The target was a DUF3019 domain-containing protein from Alteromonadales.

Target sequence: MSSAYAANHSRKENELLVTPKRCVALRKGQTCYQQVTFKWHQEELGDYCLVELSELRNVECWTQVNNAEFSFDFQSDSTRHYALRKSKQNNNIATVIITVSWVFESSKRPKSRWKLF

Starting minibinder sequence: PPPPPAAAAGETAEERRRRLAFYQRQIQQIIEAIRVLLEERARGGLSAEEERQIEELLAILIEQLINLLAA

All structures and statements about binding here come from computational predictions of the interface, and none was checked by experiment.

The first design carried Q26F in helix 1 of the binder, and its predicted binding was about the same as that of the starting sequence. Q26 had rested against target Y33 and Q34 and hydrogen-bonded to the backbone of Q35. Phenylalanine gave up that bond but lay against all three residues, while binder Q29 gained a hydrogen bond to the backbone of target V24, so gains and losses may have cancelled. The starting sequence remained the parent, meaning the best design so far, from which the next was made.

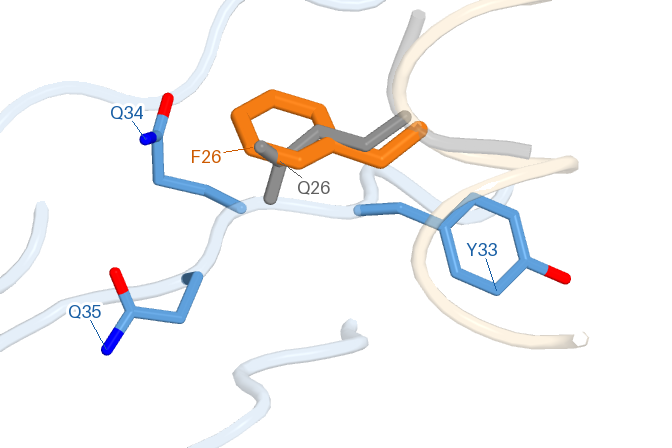
Binder Q26F beside target Y33, Q34 and Q35, with the old side chain in gray, the new one in orange and target residues in blue. Throughout, dashed lines are the polar contacts of just the one model drawn; some don't hold up in repeat predictions, and the text doesn't count them.

E32H, also in helix 1, was disfavored by the calculation. The glutamate had leaned on target L26, presumably through the nonpolar part of its side chain. The histidine design could not be placed reliably, which left the cause unclear.

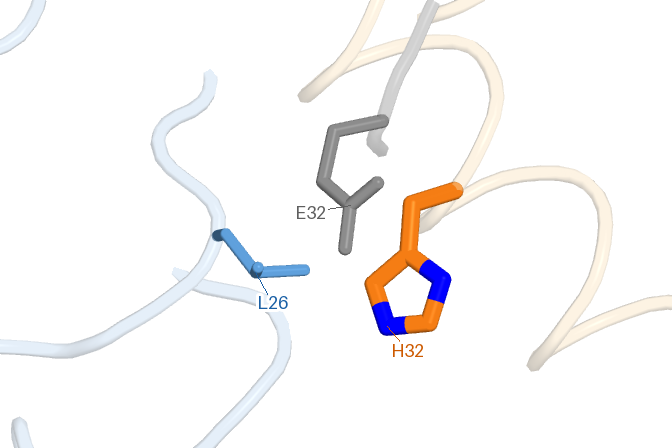
Binder E32H with target L26.

Farther along helix 1, E40S was predicted to be tolerated, though it was not kept. E40 had hydrogen-bonded to target S112 and contacted W114. Serine lost the bond and only grazed the tryptophan, and binder L37 lost contact with target V103. The glutamate's interactions apparently brought little net benefit.

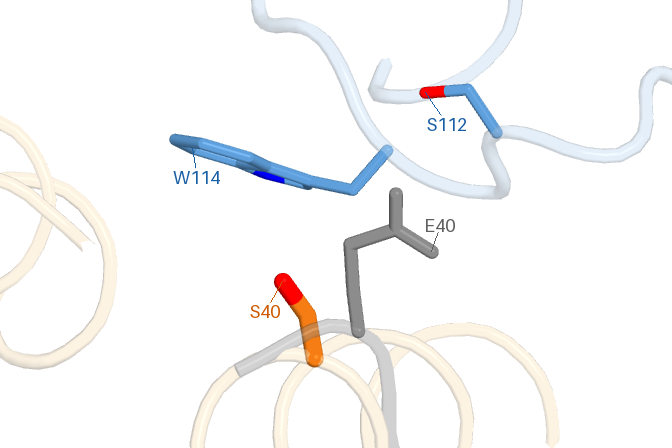
Binder E40S with target S112 and W114.

With Q29F in helix 1, predicted affinity decreased sharply. Q29 had fitted against target A25 and C32 and made hydrogen bonds to the backbone of T31 and Y33. No dependable pose emerged for the new design, but a phenyl ring cannot replace those bonds and may have been too bulky so close to the target's main chain.

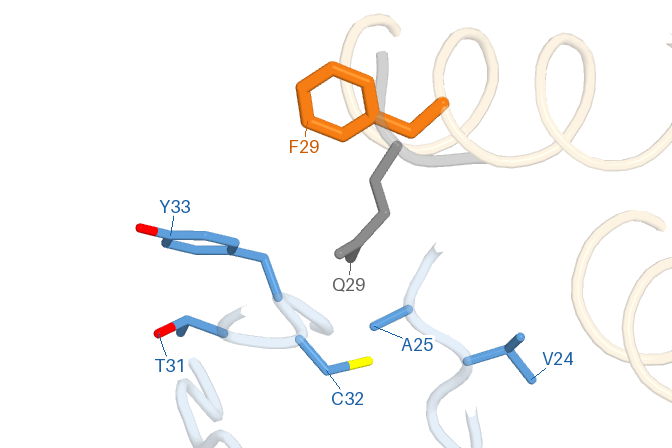
Binder Q29F among target V24, A25, T31, C32 and Y33.

The I54L design, altered in helix 2, was predicted to bind more weakly than the parent. Both isoleucine and leucine touched target W114, and binder Q64 even gained packing against target Q34. These contacts did not account for the decline.

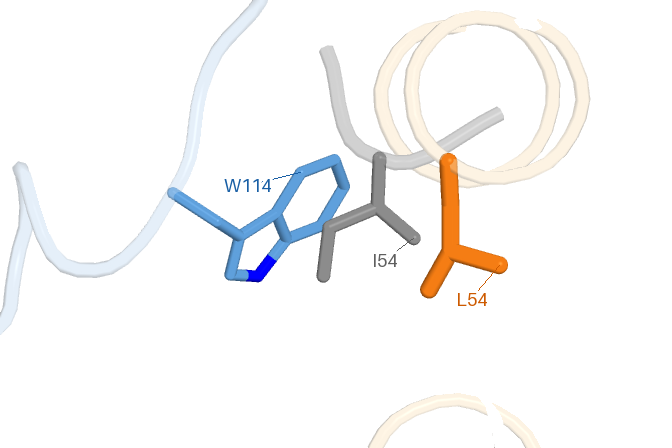
Binder I54L next to target W114.

F22A in helix 1 was predicted to be damaging. The phenylalanine had covered a broad patch of the target's strands, made up of Y33, Q34, Q35, D73 and F74. The alanine design had no trustworthy pose, but a lone methyl group would probably leave most of that patch uncovered.

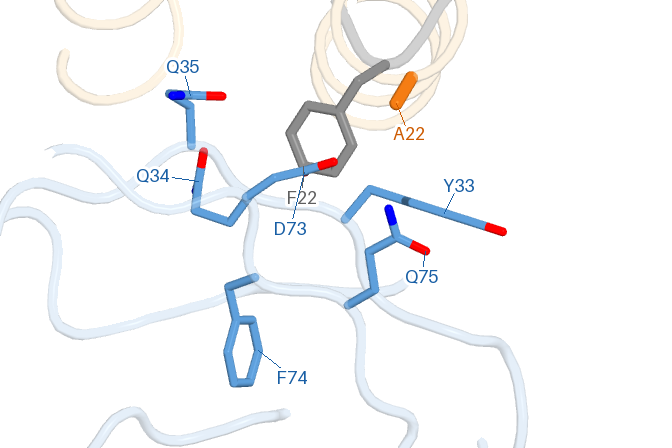
Binder F22A with target Y33, Q34, Q35, D73, F74 and Q75.

Predicted binding was also weaker with F22I. Its placement on the target was uncertain, so the new contacts could not be read. Isoleucine is hydrophobic but branched and smaller than phenylalanine, which suggested that the patch around target Y33 needed the reach or flat face of a ring.

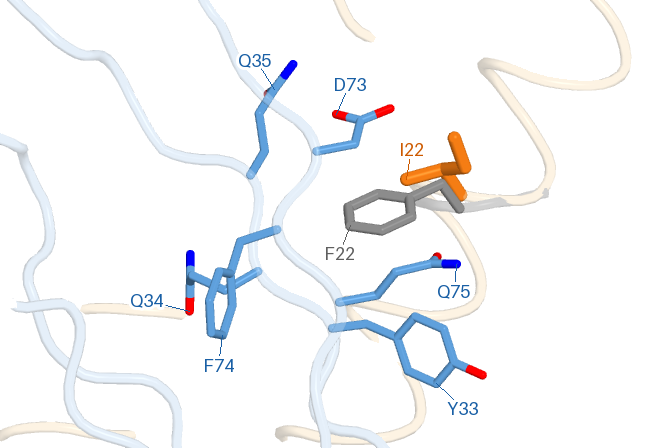
Binder F22I laid onto the parent's pose, with target Y33, Q34, Q35, D73, F74 and Q75.

E40T left predicted affinity essentially unchanged, and the parent stayed the same. Threonine lost the hydrogen bond to target S112 but maintained contact with W114, while binder Q64 picked up packing against target Q34. As with serine, the bond to S112 appeared dispensable.

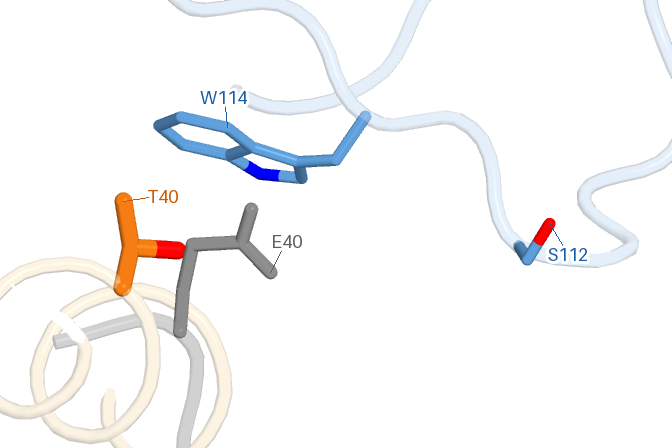
Binder E40T beside target S112 and W114.

The calculation disfavored Q26Y. Tyrosine still lay against target Y33 and Q34, but the bond to the Q35 backbone was gone and the binder shifted. Although binder Y23 gained a hydrogen bond to target Q35, binder L37, L57 and I60 came away from target V103, V24 and R22, respectively. Since phenylalanine had been tolerated here, the added hydroxyl may have been hard to fit without moving the helices.

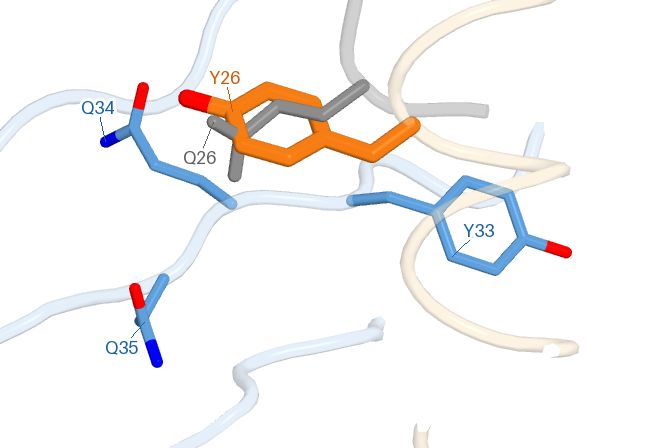
Binder Q26Y with target Y33, Q34 and Q35.

At the same position, Q26R decreased predicted affinity. The glutamine's contacts with target Y33, Q34 and Q35 gave way to a poorly defined binding mode. A long, charged side chain may have been ill suited to this uncharged stretch of strand, though no reliable structure was available to support the idea.

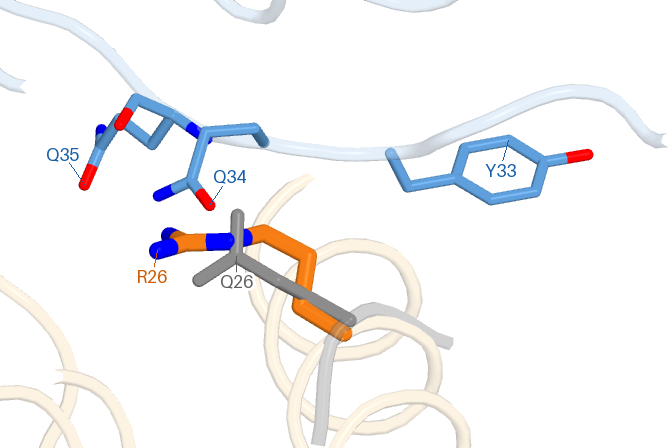
Binder Q26R superimposed on the parent's pose, near target Y33, Q34 and Q35.

L37M in helix 1 made no appreciable difference to predicted binding and was not carried forward. Methionine met target V103 as leucine had, and binder Q26 added packing against target Q35. Either nonpolar side chain seemed adequate opposite the valine.

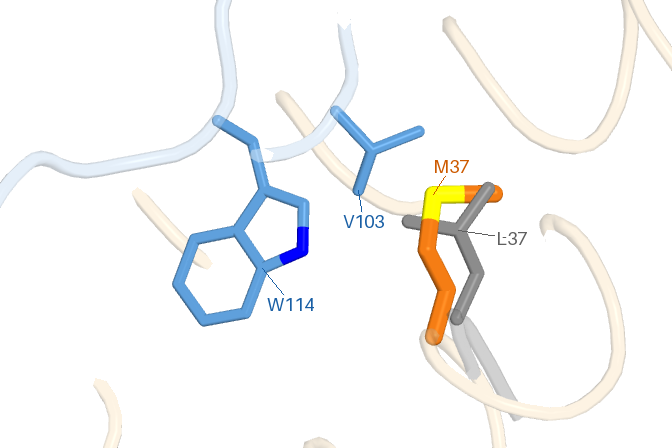
Binder L37M with target V103 and W114.

E40M was favored by the calculation, and this design became the parent. Methionine gave up the glutamate's hydrogen bond to target S112 and kept the contact with W114. Serine and threonine had also removed the charge without any gain, so the benefit probably came from setting a long, nonpolar side chain against the indole ring.

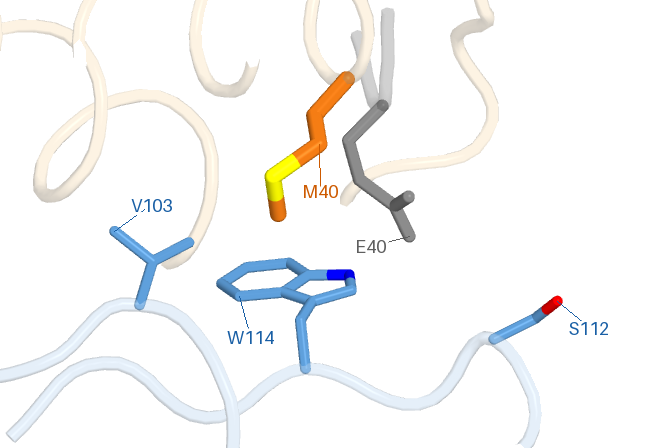
Binder E40M near target V103, S112 and W114.

Made on the parent that now carried M40, R25T in helix 1 weakened predicted binding. The arginine had lain against target Y33, whereas threonine made no lasting contact and the binder moved. Binder F22 lost target Q34, Q35 and D73, while binder I60 reached target V24 and binder Q64 bonded to that residue's backbone. A longer side chain at position 25 may have helped keep F22 seated on its patch.

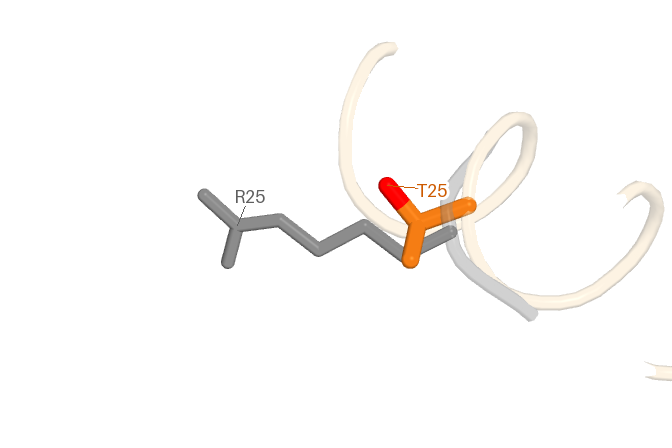
Binder R25T, with the parent laid onto the new pose and no target residue near enough to draw.

In helix 2, I60R was predicted to be damaging. Isoleucine had packed against target R22, and the substitution brought a second positive charge close to that arginine. The salt bridge between binder E56 and target R22 also disappeared. Repulsion between the two arginines was the likely cause.

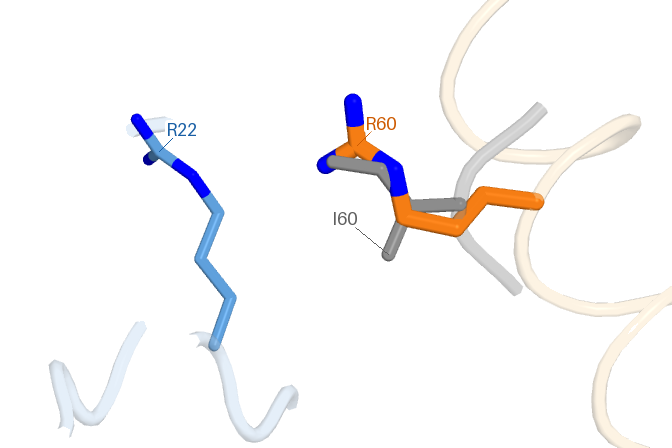
Binder I60R next to target R22.

The design with Q64N in helix 2 was predicted to bind much more tightly, and it became the parent, retaining M40. Asparagine preserved the glutamine's hydrogen bonds to target Q34 and the backbone of R22, and it added packing against P20. Elsewhere, binder F22 gained contact with target Q75, and binder I60 with target V24. Holding the same amide on a side chain one methylene shorter may have let the binder settle more closely against the target.

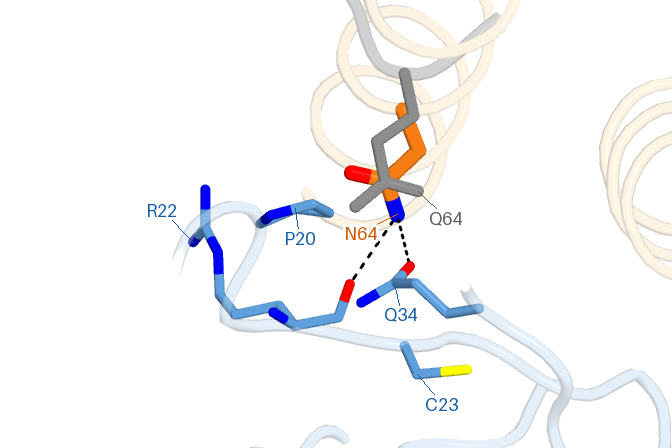
Binder Q64N among target P20, R22, C23 and Q34.

Predicted affinity decreased steeply when F22V was introduced into this parent. The ring had spanned target Y33, Q34, Q35, D73 and Q75, while valine only brushed D73. Together with the alanine and isoleucine results, this suggested that smaller aliphatic side chains could not cover the surface.

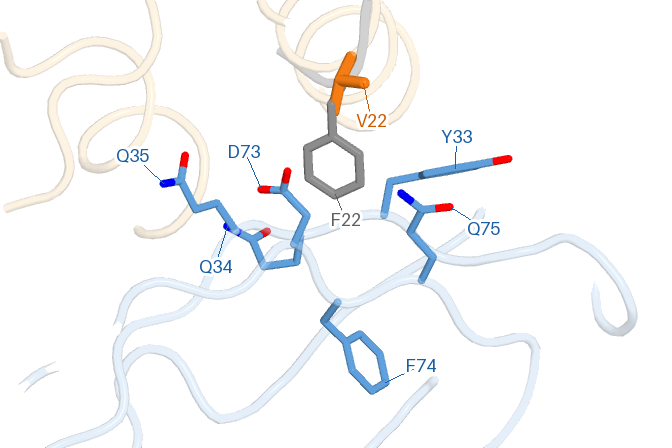
Binder F22V with target Y33, Q34, Q35, D73, F74 and Q75.

R25L was neutral in the calculation, so the parent kept its arginine. Leucine took over the contact with target Y33, which threonine had failed to do in the earlier background. What mattered at this position therefore seemed to be reaching the tyrosine ring, with or without a positive charge.

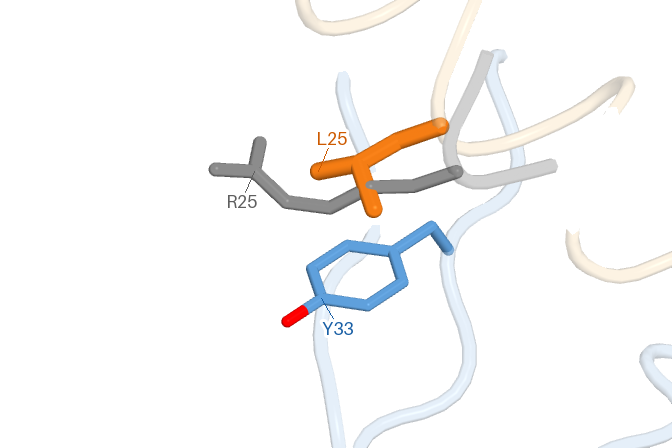
Binder R25L beside target Y33.

The I54V design was predicted to bind about as tightly as the parent and was not adopted. Although I54 had touched target W114 in the starting complex, it had no persistent contact in this parent, and neither did valine. That would explain why removing a methyl group mattered little.

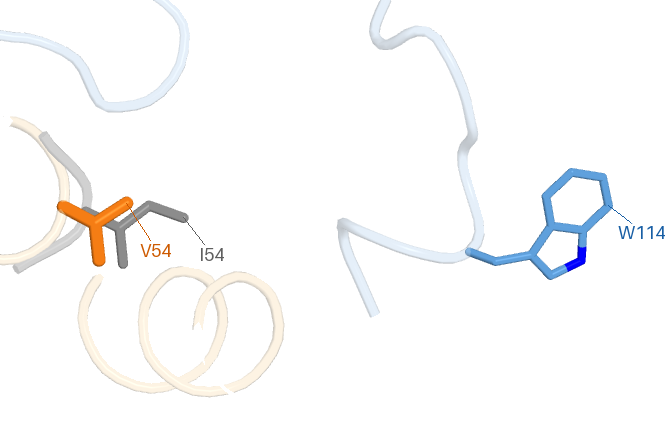
Binder I54V with target W114.

E39R in helix 1 was predicted to be tolerated but brought no gain. Neither glutamate nor arginine engaged the target consistently, which was probably why even a reversal of charge had so little effect.

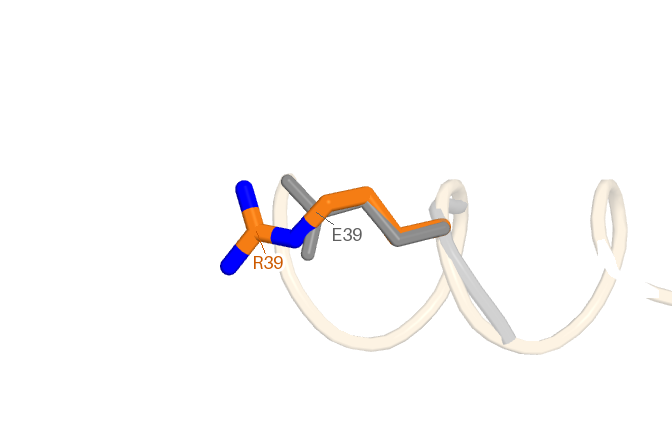
Binder E39R, with no target residue close enough to be shown.

The best design overall carried E40M and Q64N. Its predicted binding was far stronger than that of the starting minibinder, and its interface was modelled with confidence.

Final sequence: PPPPPAAAAGETAEERRRRLAFYQRQIQQIIEAIRVLLEMRARGGLSAEEERQIEELLAILIENLINLLAA

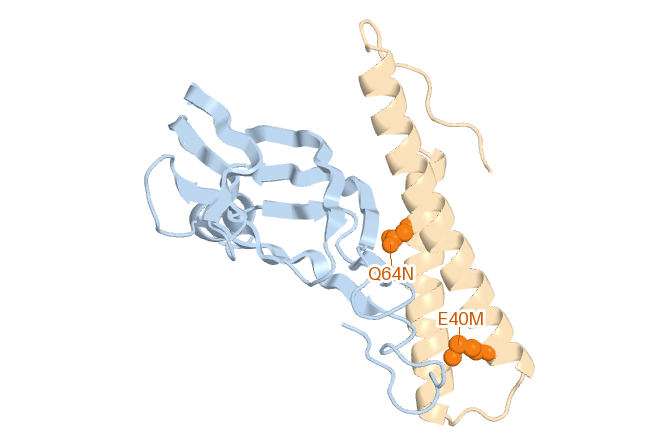
The whole final complex, with the target in pale blue, the binder in pale orange and the side chains that differ from the start as orange spheres.

Against this target, the predictions favored a binder that combined amide hydrogen bonds to the strand backbone with nonpolar packing around them. On helix 1, they favored phenylalanine at position 22, spread over target Y33, Q34, Q35, D73 and Q75, and glutamine at 29, bonded to the backbone of target T31 and Y33. Position 25 needed enough reach to meet target Y33, which arginine and leucine both supplied, and position 26 accepted glutamine or phenylalanine. Farther along, binder V36, leucine or methionine at 37, and methionine at 40 covered the hydrophobic loop residues L26, V103, F104 and W114 of the target. On helix 2, the clearest preference was for asparagine at 64, bonded to target Q34 and the R22 backbone and resting against P20, while binder L57, I60 and L61 gathered around target V24.

The substitutions to avoid, according to the calculations, were smaller aliphatic residues at binder position 22, phenylalanine in place of the amide at 29, threonine at 25, tyrosine or arginine at 26, and a positive charge at 60 facing target R22. Histidine at 32 and leucine at 54 were also disfavored in the starting binder, for reasons the contacts did not reveal.